Researcher: How can a nanobody grip a site where greasy helical surfaces lie beside charged side chains? The target is L-2-amino-thiazoline-4-carboxylic acid hydrolase from Eubacteriales.

Target: MEKKIKSYKKIYRKALEKAGLGDIDAKVEAFAARLSEMYASDNFKKHNVYPSTSTPHVYAVIAMCLELKEFGFSGSEIMDIVNSGFEAGRAFFNVIIAIINTLPNSFDIARKWNIGDHEKRVTDGSITYAYFNVTRDKVEYSISKCMYVEMFETYGIRPLCKIFCNTDTRAYSGLTRHVKFIRHSDLSDGPACYDEVIRKC

Starting nanobody: QVQLVESGGGLVQAGGSLRLSCAASGSTDILDFMGWYRQAPGKQRDFLAVIFSGGTTIYADSVKGRFTISRDNAKNTAYLQMNSLKVEDTAVYYCAADLGMSADMTYWGQGTQVTVSS

This is the structural model for those sequences.
């Protein structure tokens, strides 16, 4: 756990620097103390049971959100600040997405991702699907429960779980040549997620 | 924290072969993709190959036909088989891994030296 906290301290420090906040050393140590306490909590022990879910990572994001909320930032400001801390770590992923976008089979790659993710999440119970339908040209699903959302709700900040919804939107924003992604609703502020992943020809 | 450890580098004659390994350690599942980059002295880090957990592979044009990436998901290990090595393949080879669509951070190994002699 100490090594994980060390890594997230670096990310949070970057976020605070980009936001132009003062007293960064003290703020980073306060974050580290909160995250250490959260990792020792009964909530964490309950939630850290899903092999397909990175519970320590979700908890680090929750801790960042709780610290930033204490500074009086709005939900949208918190999401921007947290995202800015993770931006530098996306270089490899961004290169891969750009390469996939040039491929004529990029939809088939996205389709396989969704099928594999569905299998993992159903197997460990981290996501409950109302339906999951796959055809040659479309993946369509609705999610009624997600453990990421439940973790955020445990700490009273469910709407900020949109930080994780936005990772999907960001990825698909780079795959537009052969893939159309439509998110009709999400679990951050409603009862269900509803997504479509559609082949473009 | 995910830790990546490369092995299998060394000195080889031109035309020879090497097999690099990248073992991921820690309790975190490396779910989506693992890949290889290289950096020659005085040059930028170049993408070589990536393999997804489902087995899909993508190669840089400069190594297609000579390099093969594979993975063993049970061992959280990726392999790079390098054949028909040339002097210009001399570089430090880096393993990279990412947790997938959550793409918050790329993890890098420390690198392994490959030297191809004429």

Modeller: Every structure and binding effect here is computed, with none tested experimentally. Numbering is sequential, not an antibody scheme. Initially, the binder's Phe33, Tyr37 and Val50 cover a patch around target Phe92 and Ile96.

Researcher: In CDR3, Met101 lies against target Trp113, Ala171 and Tyr172, while Ser102 grazes Tyr148 and Thr167. Would swapping methionine 101 and serine 102 to arginine leave binding unaffected?

Modeller: No, predicted binding rises, making this the current lead. Both arginines pair with target Asp168, and Arg102 also with Asp117. Matching those acids probably outweighs repulsion from target Arg121.

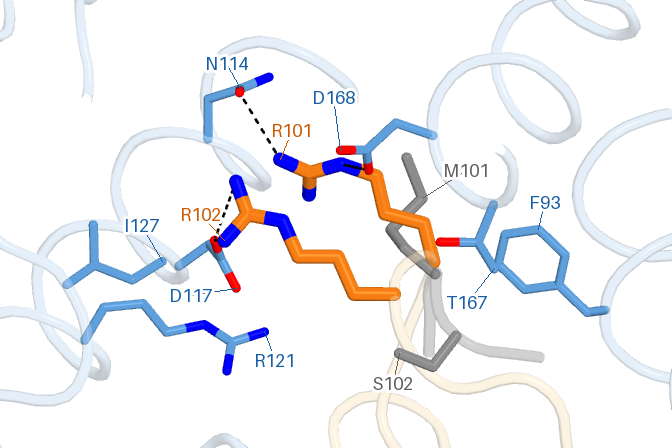
Methionine 101 and serine 102 to arginine near target Asp117 and Asp168, with old side chains gray, new ones orange and target residues blue. Dashes in these pictures mark polar contacts in a single prediction; the text follows the consensus of the predictions, so the two can differ.

Researcher: Binder Asp29 hydrogen-bonds to target Ser54, Ile30 meets Lys120, and Thr56 skims Ile109. Do aspartate 29 to serine, isoleucine 30 to threonine and threonine 56 to glutamine improve on the current lead?

Modeller: No, they are a predicted step backward. Ser29 bonds to target Pro51's backbone and Gln56 meets Ile109, apparently poor compensation for CDR1's former contacts.

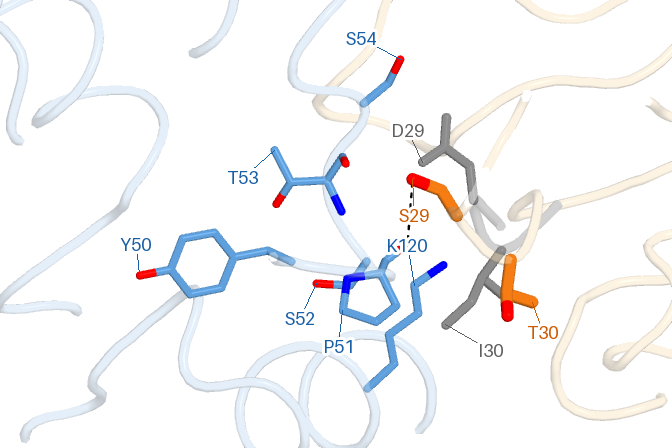
Aspartate 29 to serine and isoleucine 30 to threonine near target Pro51, Ser54 and Lys120.

Researcher: Thr28 only brushes target Pro51. Does threonine 28 to aspartate weaken the interaction?

Modeller: No, modelled binding is essentially unaffected, and the current lead stays. Asp28 remains peripheral, though binder Asp29 and Asp32 lose hydrogen bonds.

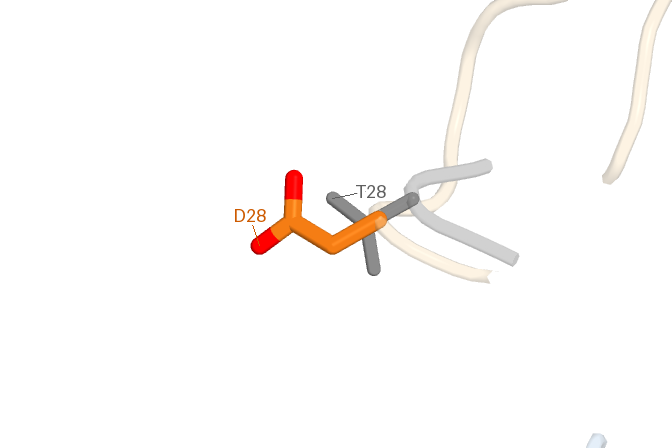
Threonine 28 to aspartate, with no target residue close enough to draw.

Researcher: Asp32 hydrogen-bonds to target Trp113 and pairs with Lys120; CDR2's Phe52 rests against Ile109 and Trp113. Would aspartate 32 and phenylalanine 52 to tyrosine leave binding unchanged?

Modeller: No, predicted binding drops sharply, with no reliable placement of the nanobody. Losing the salt bridge may contribute, but the swaps are confounded.

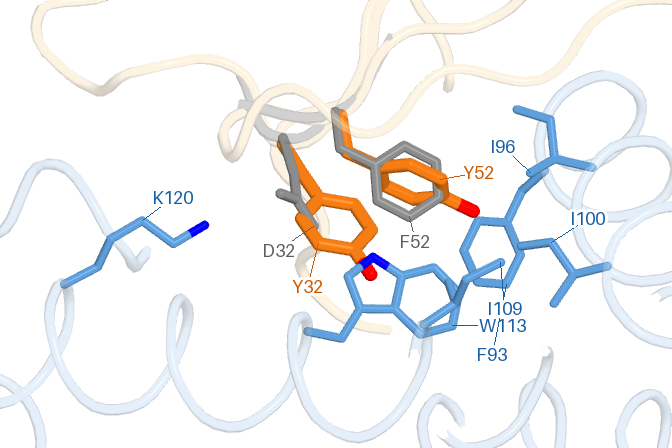
Aspartate 32 and phenylalanine 52 to tyrosine, laid onto the earlier pose near target Trp113 and Lys120.

Researcher: Do aspartate 29 to serine, aspartate 32 to arginine and arginine 101 to serine bring an improvement? The originals engage target Ser54, Lys120 and Asp168, respectively.

Modeller: No, a large predicted setback, without a trustworthy pose. Plausibly, salt bridges vanish while Arg32 repels target Lys120.

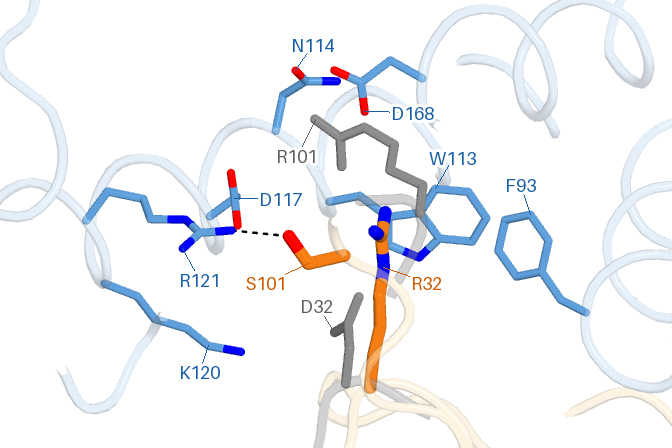
Arginine 101 to serine and aspartate 32 to arginine, with target Lys120 and Asp168.

Researcher: Phe33 nestles among target Phe92, Phe93, Ile96 and Trp113. Does phenylalanine 33 to tyrosine, with the peripheral threonine 28 to aspartate, weaken binding?

Modeller: Yes, the computed interaction weakens. Tyr33 loses target Trp113, and neighboring CDR1 contacts disappear. Since Asp28 alone is neutral, the added hydroxyl probably suits this greasy patch poorly.

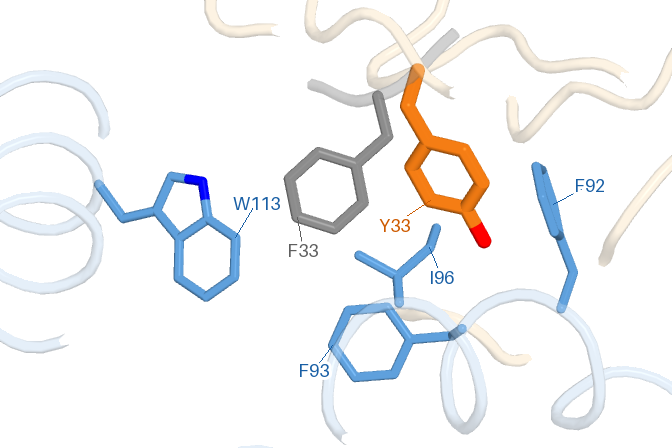
Phenylalanine 33 to tyrosine among target Phe92, Phe93, Ile96 and Trp113.

Researcher: Would arginine 101 to aspartate and arginine 102 to tryptophan, replacing the partners of target Asp117 and Asp168, leave binding unaffected?

Modeller: No, binding is expected to drop. Asp101 bonds to target Tyr148 and Trp102 finds hydrophobic contacts, but neither offsets the acids' charge, a likely cost.

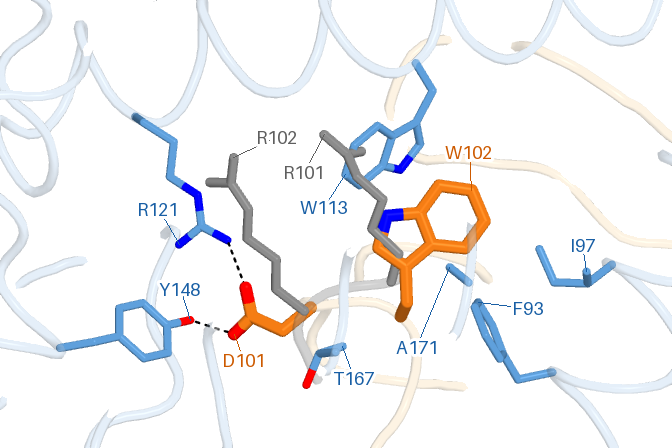
Arginine 101 to aspartate and arginine 102 to tryptophan near target Trp113 and Tyr148.

Researcher: CDR3's Thr106 hydrogen-bonds to target Gly89 and touches Phe92. Is threonine 106 to aspartate an improvement?

Modeller: Yes, a predicted improvement, and it joins the current lead. Asp106 keeps the backbone bond to target Gly89 and adds bonds to the backbone of Ala91, Phe92 and Phe93. Its carboxylate probably caps the exposed amides where that helix begins.

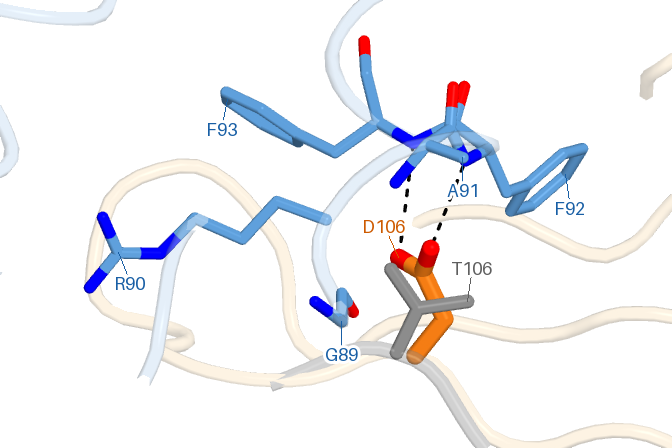
Threonine 106 to aspartate beside target Gly89 through Phe93.

Researcher: Ser27 skims target Ser52 and Thr53, Met105 touches Ile11, and Asp106 holds that helix. Do serine 27 to asparagine, methionine 105 to tryptophan and aspartate 106 to glutamate weaken binding?

Modeller: Yes, predicted binding weakens. Asn27 stays marginal, Trp105 shifts to target His57, and Glu106 keeps the cap but loses the Gly89 bond. Either of those last changes could be responsible.

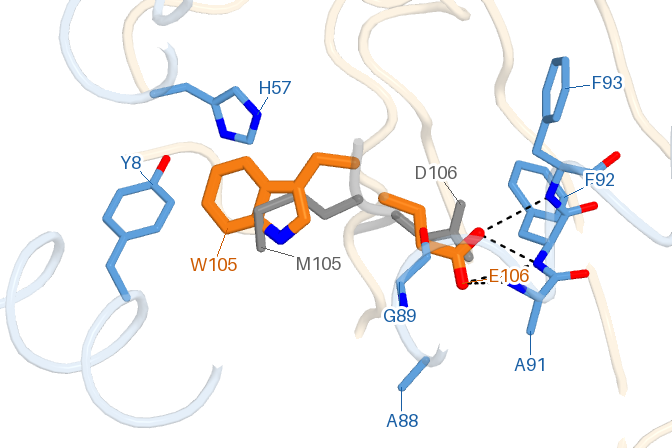
Aspartate 106 to glutamate and methionine 105 to tryptophan near target His57 and Gly89.

Researcher: Phe52 now contacts target Ile100 and Ile109. Would phenylalanine 52 to tyrosine alone leave binding unchanged?

Modeller: No, modelled binding falls. Tyr52 trades those isoleucines for target Trp113, and binder Arg102 loses its Asp168 bridge. The hydroxyl may be unwelcome beside such nonpolar side chains.

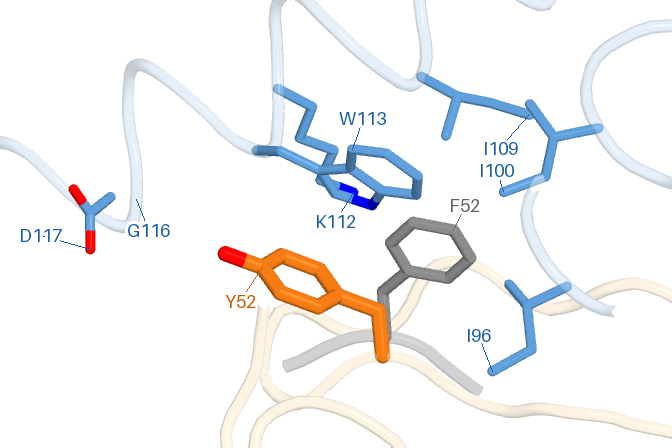
Phenylalanine 52 to tyrosine near target Ile100, Ile109 and Trp113.

Researcher: Thr28's backbone now bonds to target Ser52, Leu99 grazes Thr53, and Asp104 engages His57, Arg90 and Arg170. Are threonine 28 to aspartate, leucine 99 to phenylalanine and aspartate 104 to proline an improvement?

Modeller: Yes, predicted binding improves, and all three carry forward. Asp28 keeps the backbone bond, Phe99 leans on target Thr53, and Pro104 fits against Arg90, Phe93 and Thr167. Packing and a stiffer loop may repay the lost salt bridges.

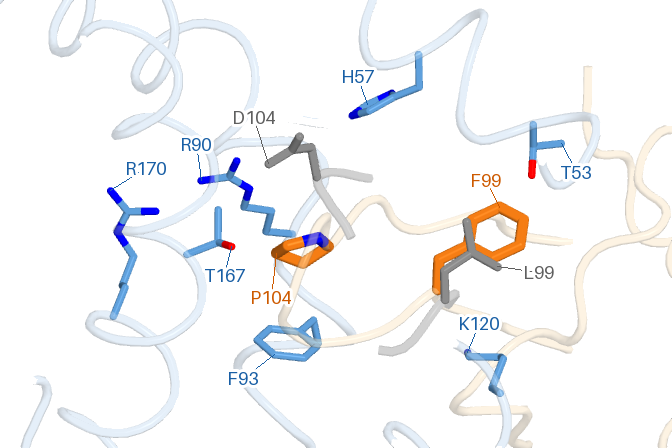
Aspartate 104 to proline and leucine 99 to phenylalanine near target Thr53, Arg90 and Phe93.

Researcher: Ile30 and Gly100 scarcely reach target Lys120 and Phe93, while Pro104's backbone bonds to Arg90. Do isoleucine 30 to leucine, glycine 100 to proline and proline 104 to tryptophan weaken binding?

Modeller: Yes, severely, by prediction. Trp104 loses target Arg90, and binder Ser27 and Asp28 lose their bonds. Relocating proline may distort CDR3.

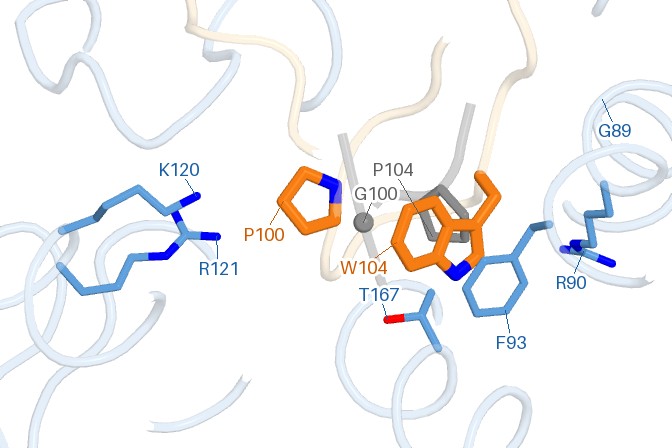
Proline 104 to tryptophan and glycine 100 to proline near target Arg90 and Phe93.

Researcher: Asp32 pairs with target Lys120, and both introduced arginines with Asp117 and Asp168. Would aspartate 32 to glutamate, arginine 101 to proline and arginine 102 to tyrosine leave binding unaffected?

Modeller: No, computed binding drops. Glu32 still bonds to target Trp113, Pro101 retains some packing and Tyr102 bonds to Asn114, but all those salt bridges disappear, probably explaining the decline.

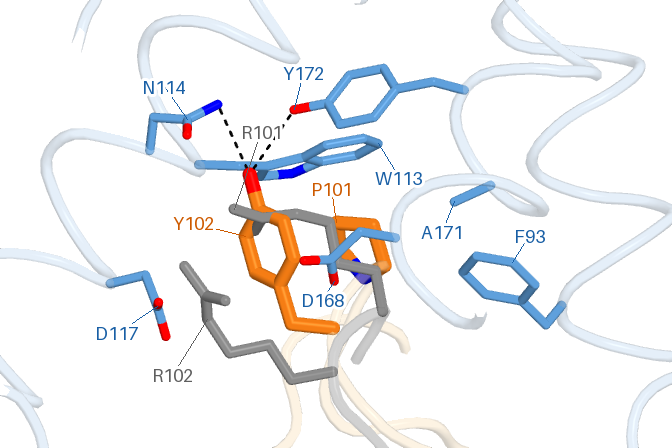
Arginine 102 to tyrosine and arginine 101 to proline near target Asp117 and Asp168.

Researcher: Do aspartate 32 to methionine and aspartate 106 to phenylalanine, replacing the partners of target Lys120 and the helix backbone, improve matters?

Modeller: No, they are a major predicted step backward, leaving the pose uncertain. Presumably, nonpolar side chains cannot replace either carboxylate's bonds.

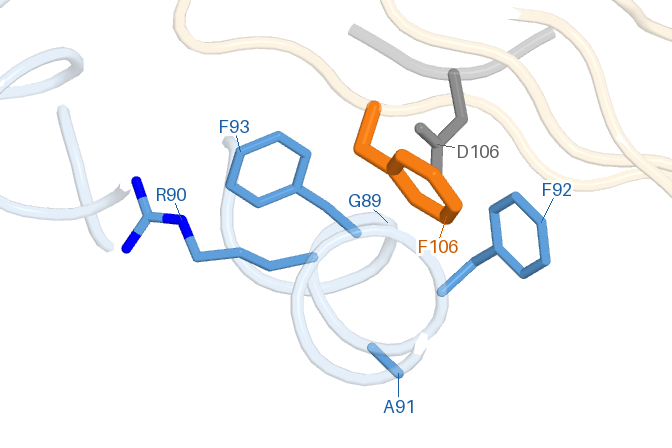
Aspartate 106 to phenylalanine, with target Gly89 through Phe93.

Researcher: Phe33 occupies the greasy patch, Phe99 touches target Thr53, and Arg102 bridges the acids near target Arg121. Do phenylalanine 33 to isoleucine, phenylalanine 99 to arginine and arginine 102 to tyrosine weaken binding?

Modeller: No, the modelled interaction tightens, and this becomes the current lead. Ile33 retains the aromatic contacts, Arg99 bonds to target Ser54, and Tyr102 lies against Asp117, Arg121 and Asp168. With binder Arg101 still pairing with both acids, tyrosine may relieve repulsion, though no swap is isolated.

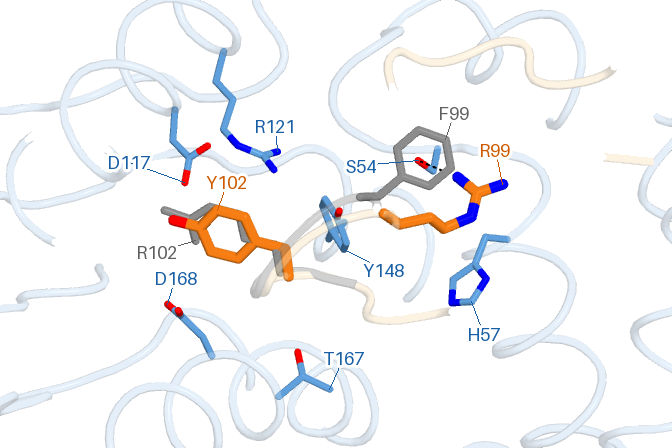
Arginine 102 to tyrosine and phenylalanine 99 to arginine near target Ser54, Asp117 and Arg121.

Researcher: Which design is best overall?

Modeller: That one, with a confidently modelled interface and far better predicted binding than the start: QVQLVESGGGLVQAGGSLRLSCAASGSDDILDIMGWYRQAPGKQRDFLAVIFSGGTTIYADSVKGRFTISRDNAKNTAYLQMNSLKVEDTAVYYCAADRGRYAPMDYWGQGTQVTVSS

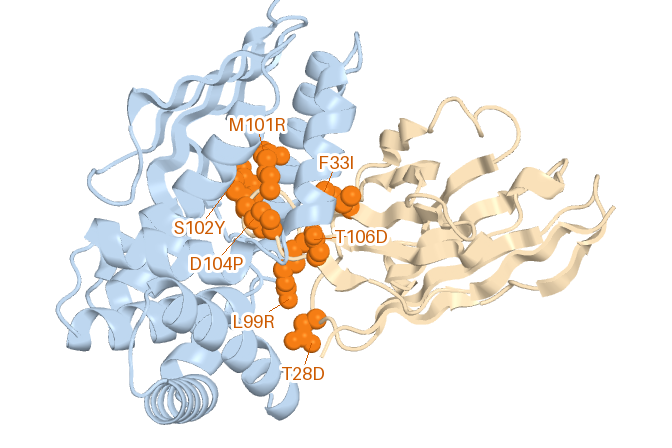
The final complex, target pale blue and binder pale orange, with changed side chains as orange spheres.

Researcher: What does this target want from a binder?

Modeller: The predictions favor nonpolar side chains at binder positions 33 and 52, against the surface spanning target Phe92 and Trp113. Around that, they favor Asp32 for target Lys120, Arg101 for Asp117 and Asp168, and Asp106 for the helix start. Binder Arg99, Tyr102 and Pro104 have support only in combination. They disfavor tyrosine at 33 or 52, replacing the key aspartates with bulky uncharged residues, and leaving the target's acid pair without a positive partner.